# A nanobody against a DUF4399 domain protein

The target is a DUF4399 domain-containing protein from Gammaproteobacteria.

Target sequence: MDKTFKVKFGVEGIALAPAGDQTANTGHHHLLIDVDQLPAENLPIPMDANHLHFGKAQTETEVTLTPGKHTLQLELGDKNHVPFNPVIVSKKITVTVK

Starting nanobody: QVKLQQSGGGLVQPGGSLRLSCAASESISSDADMGWYRQAPGNQRELVATINGGGKAFYADSVKGRFTISRDNAKNTVYLQMNNLEPGDTAVYYCNLYYEAERGENLFYWGQGTQVTVSS

Predicted complex (target, then binder):
Amino acid sequence: MDKTFKVKFGVEGIALAPAGDQTANTGHHHLLIDVDQLPAENLPIPMDANHLHFGKAQTETEVTLTPGKHTLQLELGDKNHVPFNPVIVSKKITVTVK
Amino acid sequence: QVKLQQSGGGLVQPGGSLRLSCAASESISSDADMGWYRQAPGNQRELVATINGGGKAFYADSVKGRFTISRDNAKNTVYLQMNNLEPGDTAVYYCNLYYEAERGENLFYWGQGTQVTVSS
């Protein structure tokens, strides 16, 4: 049975701003679901169901996961959804849904 | 529901060119991101090129200088011009449309896929 979780996002050292905002040194969160390798650093983070974009500078979301083992990890992207250099990521956590 | 209809593709010799097209069934926000991904057998789907609402394009290193992405917002269409094709470009190519709805929902749409085969 699917299960819905609230996920809260946190970041230090970089201010949040919506996608497209030109303010220097700002970004927005991306939630990587079941992603083994981080996306390429010179491209926008992929735009699919495994890479959720929070381009309105959201600091939380609800995530619905199917039964089984899943991984979650946050990555910060700049105004163009491109990862920072060096990358700014959370640790990868594992969630198991019965 | 937005439907993406791809056209183009096919078999081409190394060094040849192809142009892929992807038309959306509905008018799309000018802020939407559009792009092209590809997947070869046994590999994960990889990003090839994207173009954002402001017209800024990004390319995978493997295709820089050879591929050009463009969009025609009046026709709700994104294009991929592929020049100097190599056998390593052989894959199924998927167009993608992404935008974040007003309430923050991630909305993803995928075309049906088109085979590109570069055969020596």

The site is mostly loops: target residues N42 to Q58, including a short strand at H51 to H53, plus N80 to V82. Numbering runs sequentially along each chain, without an antibody scheme. All structures and binding effects here come from computation, not experiment.

Every mutation is in the nanobody and is judged against the current lead, initially the starting sequence.

## CDR2 and CDR3

Round 1 combines F58S and Y98T. F58, in CDR2, rests on target P44, N80 and V82, while Y98, in CDR3, lies against target M47 and H53. Can small hydroxyl side chains replace these rings?

Prediction: The pair weakens binding, and the model cannot place the nanobody with confidence. Lost packing is a plausible cause, though the two positions cannot be separated.

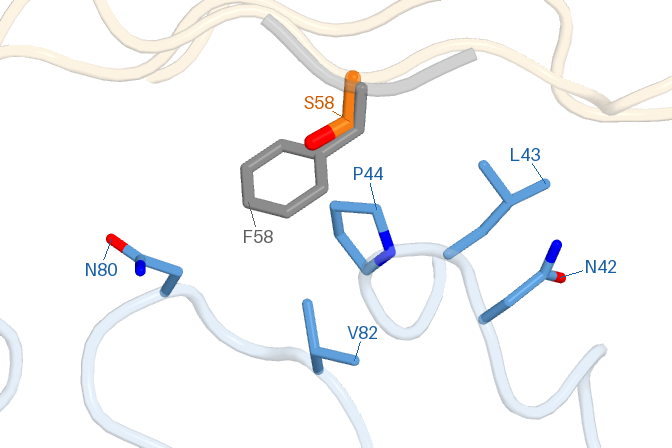
F58S near target P44, N80 and V82, with the old side chain gray, the new one orange and target residues blue. Dashes in these pictures mark polar contacts in a single prediction; a bond that most other predictions lack is treated as absent in the text.

Round 2 pairs Y59I with F108T. Y59 only grazes target L43, whereas F108 in CDR3 covers target M47, D48 and L52. What do smaller, branched side chains do?

Prediction: This is a poorer predicted binder, with no reliable pose. Threonine may be too polar for that patch, but Y59I could also be responsible.

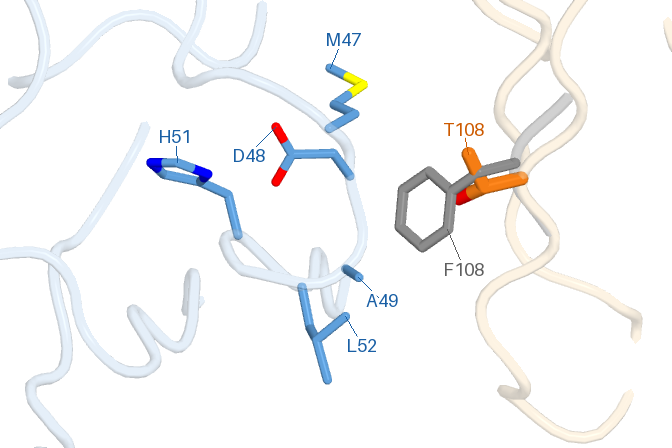
F108T beside target M47, D48 and L52.

Round 3 tests E100I alone. This CDR3 glutamate lies along target F54, G55 and K56, hydrogen bonding to the G55 backbone and to Q58. Does a hydrocarbon suit the spot?

Prediction: Predicted binding is reduced, and the pose becomes uncertain. Isoleucine can neither make those hydrogen bonds nor complement the positive K56, which suggests that the carboxylate matters.

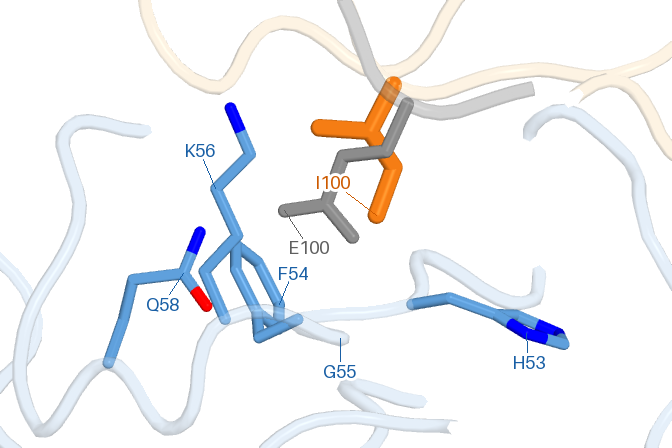
E100I beside target F54, G55, K56 and Q58.

Round 4 joins Y59I, by target L43, to N106Y. N106 in CDR3 touches target L52 and H53 and hydrogen bonds to the H53 backbone. How does a ring fare there?

Prediction: The variant is a poorer predicted binder and has no dependable placement. Tyrosine might crowd the strand, although Y59I again clouds the reading.

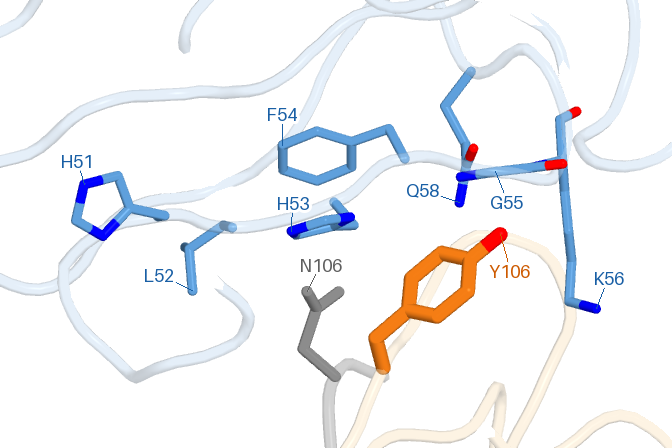
N106Y near target L52 and H53, with the variant laid onto the earlier design's pose.

Round 5 makes F58M and E100Y, changing the ring on target P44 and V82 and the glutamate bonded to target G55 and Q58. Will a flexible chain and a phenol serve?

Prediction: The mutations are predicted to weaken binding, leaving no trustworthy pose. Losing the carboxylate could suffice, as round 3 suggests, so methionine's effect is unknown.

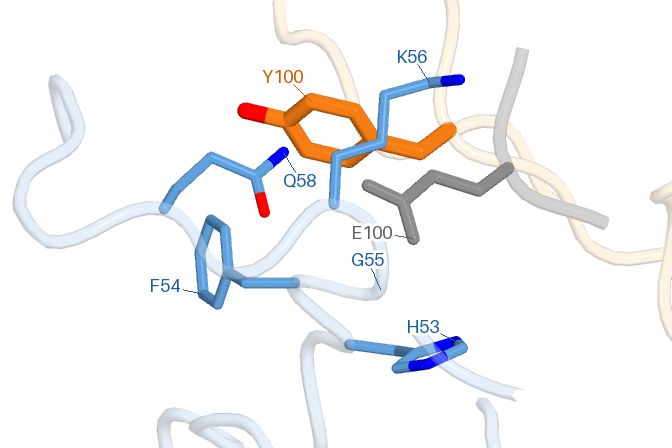
E100Y beside target F54, G55, K56 and Q58.

Round 6 brings F58N and Y59W. F58 contacts target P44, N80 and V82, and Y59 skims target L43. What if aromatic bulk moves one position along?

Prediction: Predicted binding drops, with no clear docking arrangement. Asparagine probably covers proline and valine poorly, though the tryptophan may contribute.

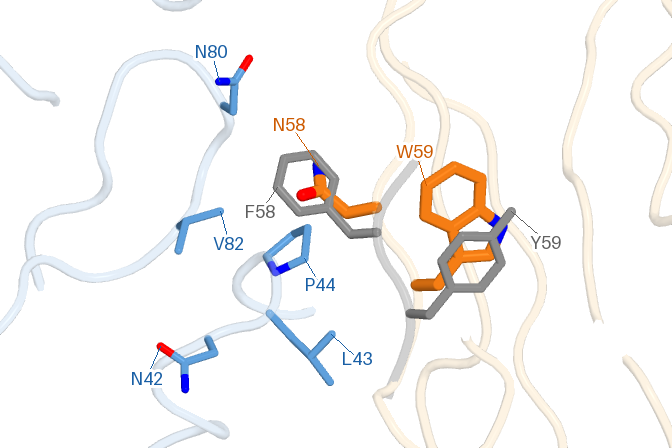
F58N and Y59W near target L43, P44, N80 and V82.

## CDR1 and the surface around target M47

Round 7 introduces D33F in CDR1. The aspartate touches target M47 and hydrogen bonds to target H81. What comes of exchanging it for a ring?

Prediction: Predicted binding is essentially unchanged, so the lead stays. F33 packs against M47 and H81, perhaps just offsetting the lost hydrogen bond.

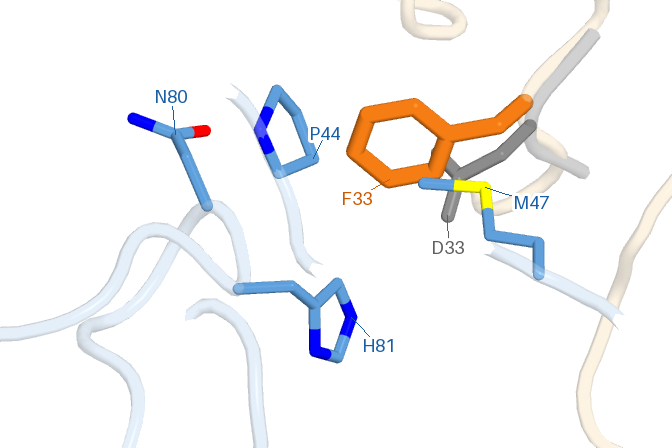
D33F beside target M47 and H81.

Round 8 couples Y59V, at the fringe by target L43, with F108Y, on target M47, D48 and L52. Do these changes register?

Prediction: The variant is about as good a predicted binder as the lead, and is not kept. V59 still grazes L43, while Y108 meets D48 and A49. Contact from 108 to M47 and L52 appears dispensable.

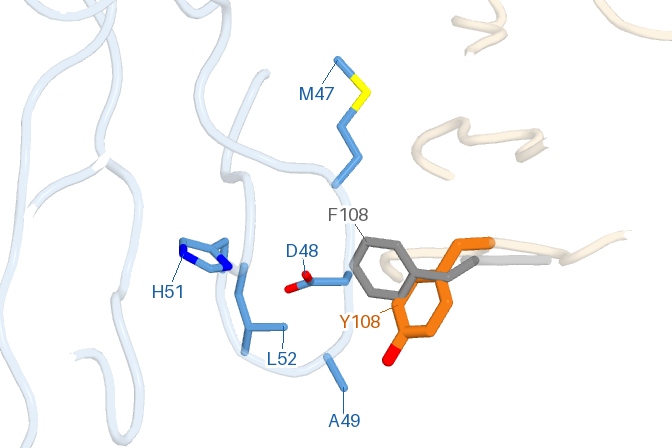
F108Y among target M47, D48, A49 and L52.

Round 9 applies D33G and E100G, removing the side chains that hydrogen bond to target H81, G55 and Q58. How does the interface respond?

Prediction: Binding is expected to weaken, and no convincing pose emerges. Glycine gives up contacts and loosens loops, and the loss at 100 alone might explain the result.

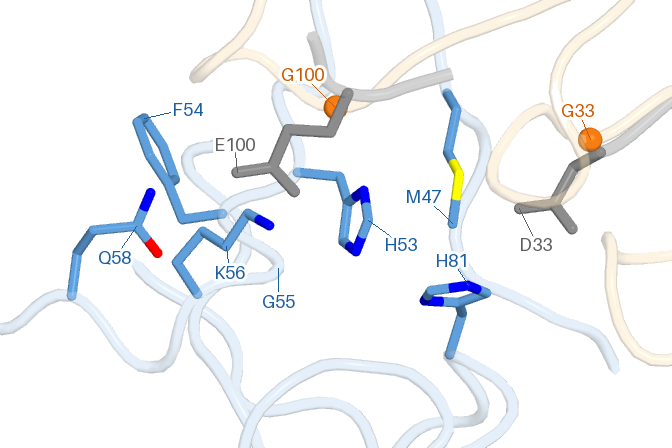
E100G and D33G near target M47, G55, Q58 and H81.

## CDR3 along the target strand

Round 10 makes N106Q and F108L. N106 bonds to the target's H53 backbone, and F108 spans target M47, D48 and L52. What do a longer amide and a leucine bring?

Prediction: Predicted binding holds about level, and the lead is retained. Q106 keeps the backbone bond and touches F54, while L108 contacts only D48. Nanobody Y98 and E100 gain hydrogen bonds to target H53 and K56, respectively, but nanobody D61 loses its bond to target N42. These shifts may cancel.

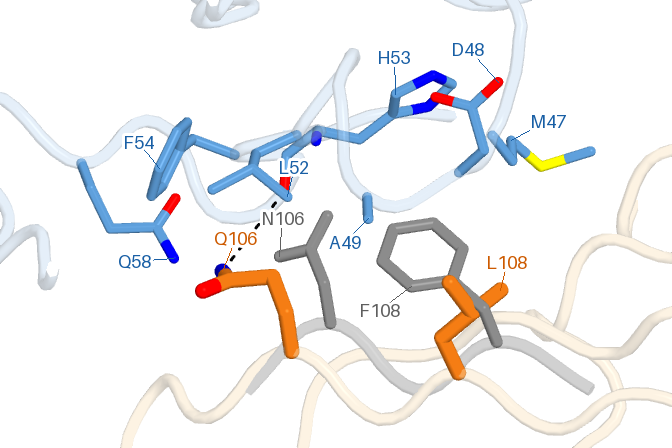
F108L and N106Q near target D48, L52, H53 and F54.

Round 11 changes charges with E100K and N106D, at the residues bonded to target G55, Q58 and H53. Does this arrangement suit the site?

Prediction: It gives a poorer predicted binder whose position is unresolved. Lysine near target K56 could be repelled, and the new aspartate may add to the cost.

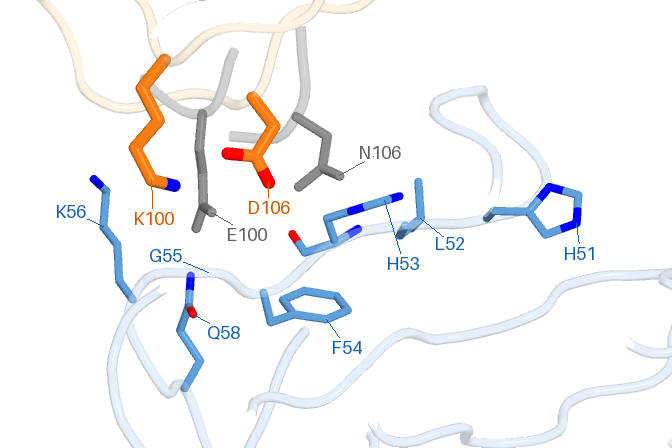
E100K and N106D near target H53, G55, K56 and Q58, with the variant laid onto the earlier design's pose.

## CDR1 beside target H81

Round 12 tries D33W, again replacing the aspartate that touches target M47 and bonds to target H81. What does an indole do here?

Prediction: D33W is predicted to strengthen binding greatly, and this becomes the current lead. W33 packs on P44 and N80 as well as M47 and H81. Since phenylalanine made little difference, the gain probably comes from the larger ring's reach across both target loops.

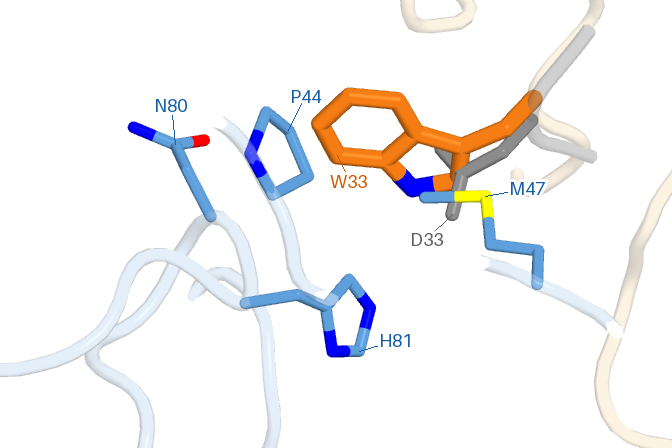
D33W among target P44, M47, N80 and H81.

## CDR3 facing target M47 to Q58

Round 13 makes N106D on the W33 lead. The asparagine contacts target L52 and H53 and bonds to the H53 backbone. Is an acid of the same shape equivalent?

Prediction: Predicted binding is sharply reduced. D106 still bonds to that backbone, but nanobody E100 loses its bonds to G55 and Q58 and its packing on K56. New contacts, from E100 to target H81, Y98 to H53 and E102 to K56, do not compensate. The added charge may rearrange an already acidic CDR3.

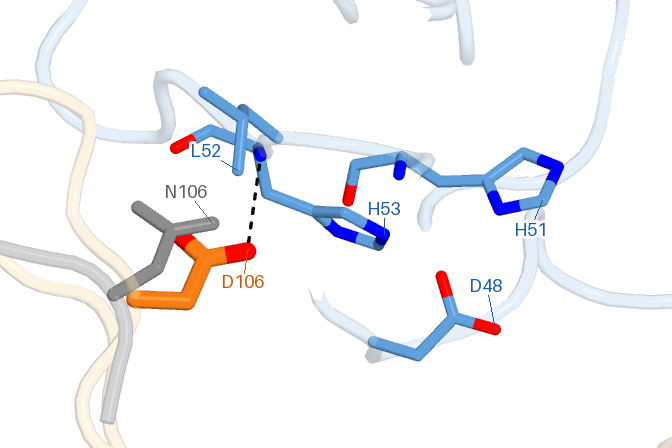
N106D near target D48, L52 and H53.

Round 14 combines G104D and N106P. G104 lies at the edge of target K56 and Q58, and N106 holds the H53 backbone. How does a stiffer, more acidic loop behave?

Prediction: It is a much poorer predicted binder, with no credible pose. Proline lacks the side-chain amide, and either mutation could distort the loop.

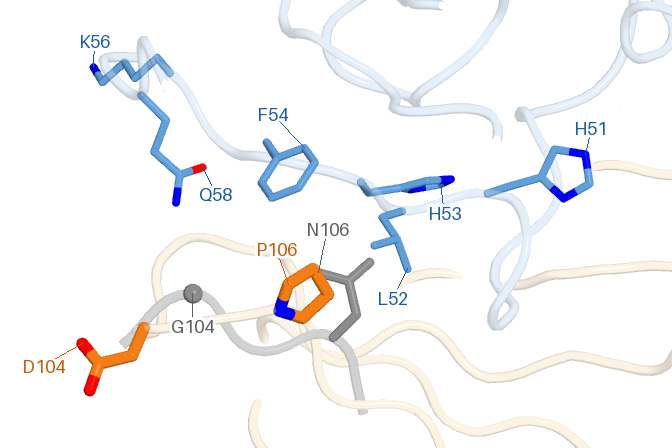
N106P and G104D near target H53, K56 and Q58.

Round 15 is Y98F, removing a hydroxyl from the ring against target M47 and H53. Does one oxygen matter?

Prediction: Predicted binding is improved, and F98 joins the lead. The ring touches the same residues, so the contacts do not explain the gain. Possibly the hydroxyl was partly buried without a good partner.

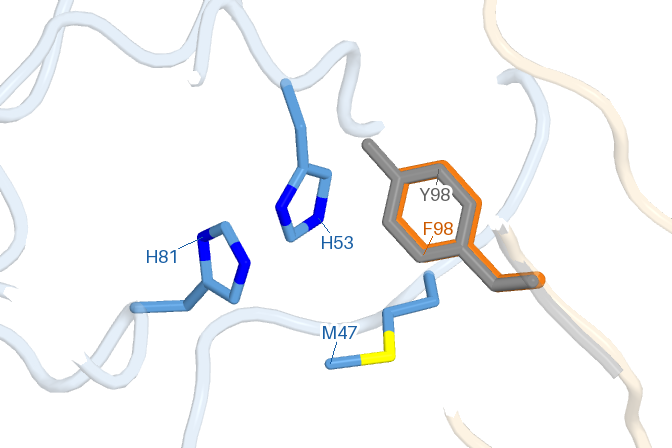
Y98F beside target M47 and H53.

Round 16 pairs A101S with F108I. A101 brushes target K56, and in this lead F108 contacts target M47, D48, A49 and L52. What follows from adding a hydroxyl and dropping a ring?

Prediction: The result is a better predicted binder, so both mutations are carried forward. S101 still only brushes K56, and I108 touches just D48. The contacts offer no clear reason, and neither mutation can be credited alone.

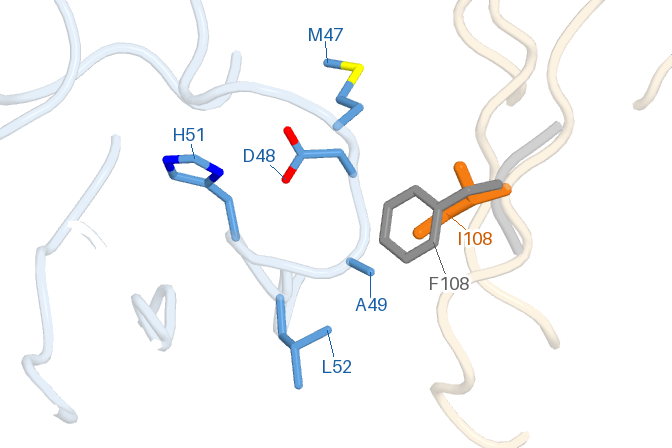
F108I near target M47, D48, A49 and L52.

Round 17 tests N106G, removing the side chain that rests on target H53 and bonds to its backbone. What does flexibility do here?

Prediction: N106G is predicted to weaken binding substantially. G106 hardly reaches H53, and nanobody E100 loses its F54 contact and Q58 bond. As in round 13, the amide seems to help position the rest of CDR3.

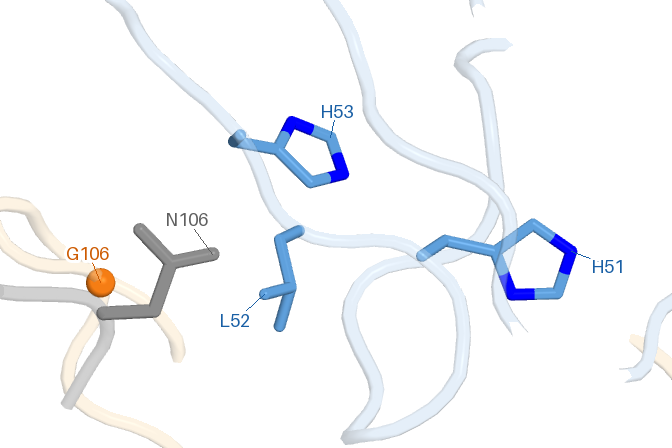
N106G beside target H51, L52 and H53.

Round 18 makes F98E, replacing the ring on target M47 and H53. Could a carboxylate suit the histidine?

Prediction: Predicted binding is reduced, and the lead stands. E98 touches M47 but not H53. Nanobody N106 and I108 gain contact with M47, yet W33 loses P44 and M47, and framework Y37 loses its bond to the M47 backbone. A charge beside methionine probably disturbs the surrounding packing.

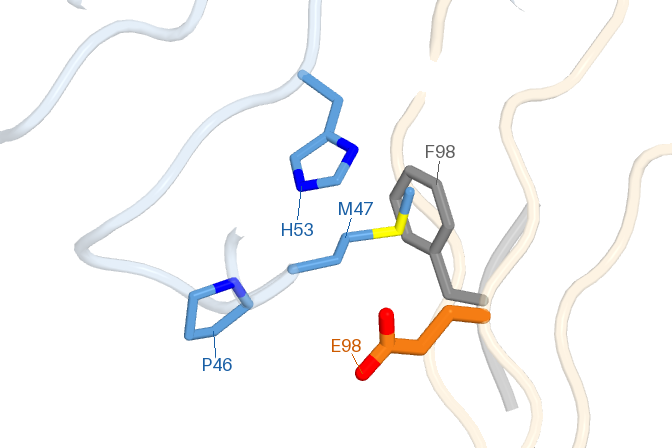
F98E near target P46, M47 and H53.

## The whole interface

The best design is the round 16 lead, carrying D33W, Y98F, A101S and F108I. It is a far better predicted binder than the start, though its modelled interface is only moderately confident.

Final nanobody: QVKLQQSGGGLVQPGGSLRLSCAASESISSDAWMGWYRQAPGNQRELVATINGGGKAFYADSVKGRFTISRDNAKNTVYLQMNNLEPGDTAVYYCNLFYESERGENLIYWGQGTQVTVSS

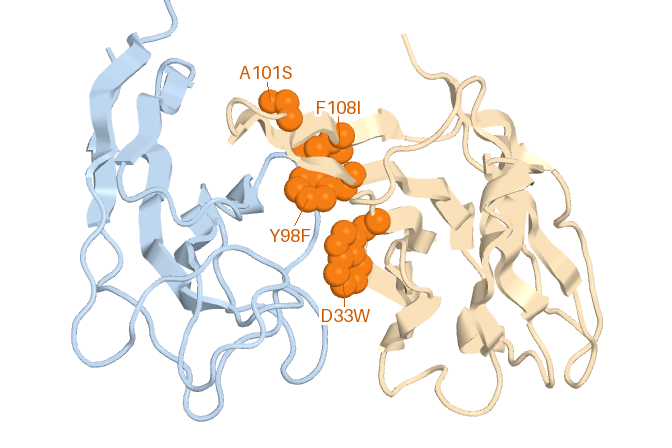
The final complex, with the target pale blue, the nanobody pale orange and side chains that differ from the start as orange spheres.

What does this target want? The predictions favor ring packing around target M47, with tryptophan at nanobody position 33 reaching P44, N80 and H81, and phenylalanine at 98 against H53. They also favor keeping F58 on target P44 and V82, although it was only changed alongside other mutations. Nanobody Y37 and N96, which bond to the M47 backbone, were never varied, nor were L47, T50 and W110, which pack on target L43, P44 and D48.

Along target H53 to Q58, the predictions favor polar partners: glutamate at nanobody position 100 and a neutral amide at 106. Position 108 appears to accept several hydrophobic or aromatic side chains, and the best design has isoleucine there together with S101. The changes to avoid are an acid at 98 or 106, glycine at 106, and loss of the carboxylate at 100.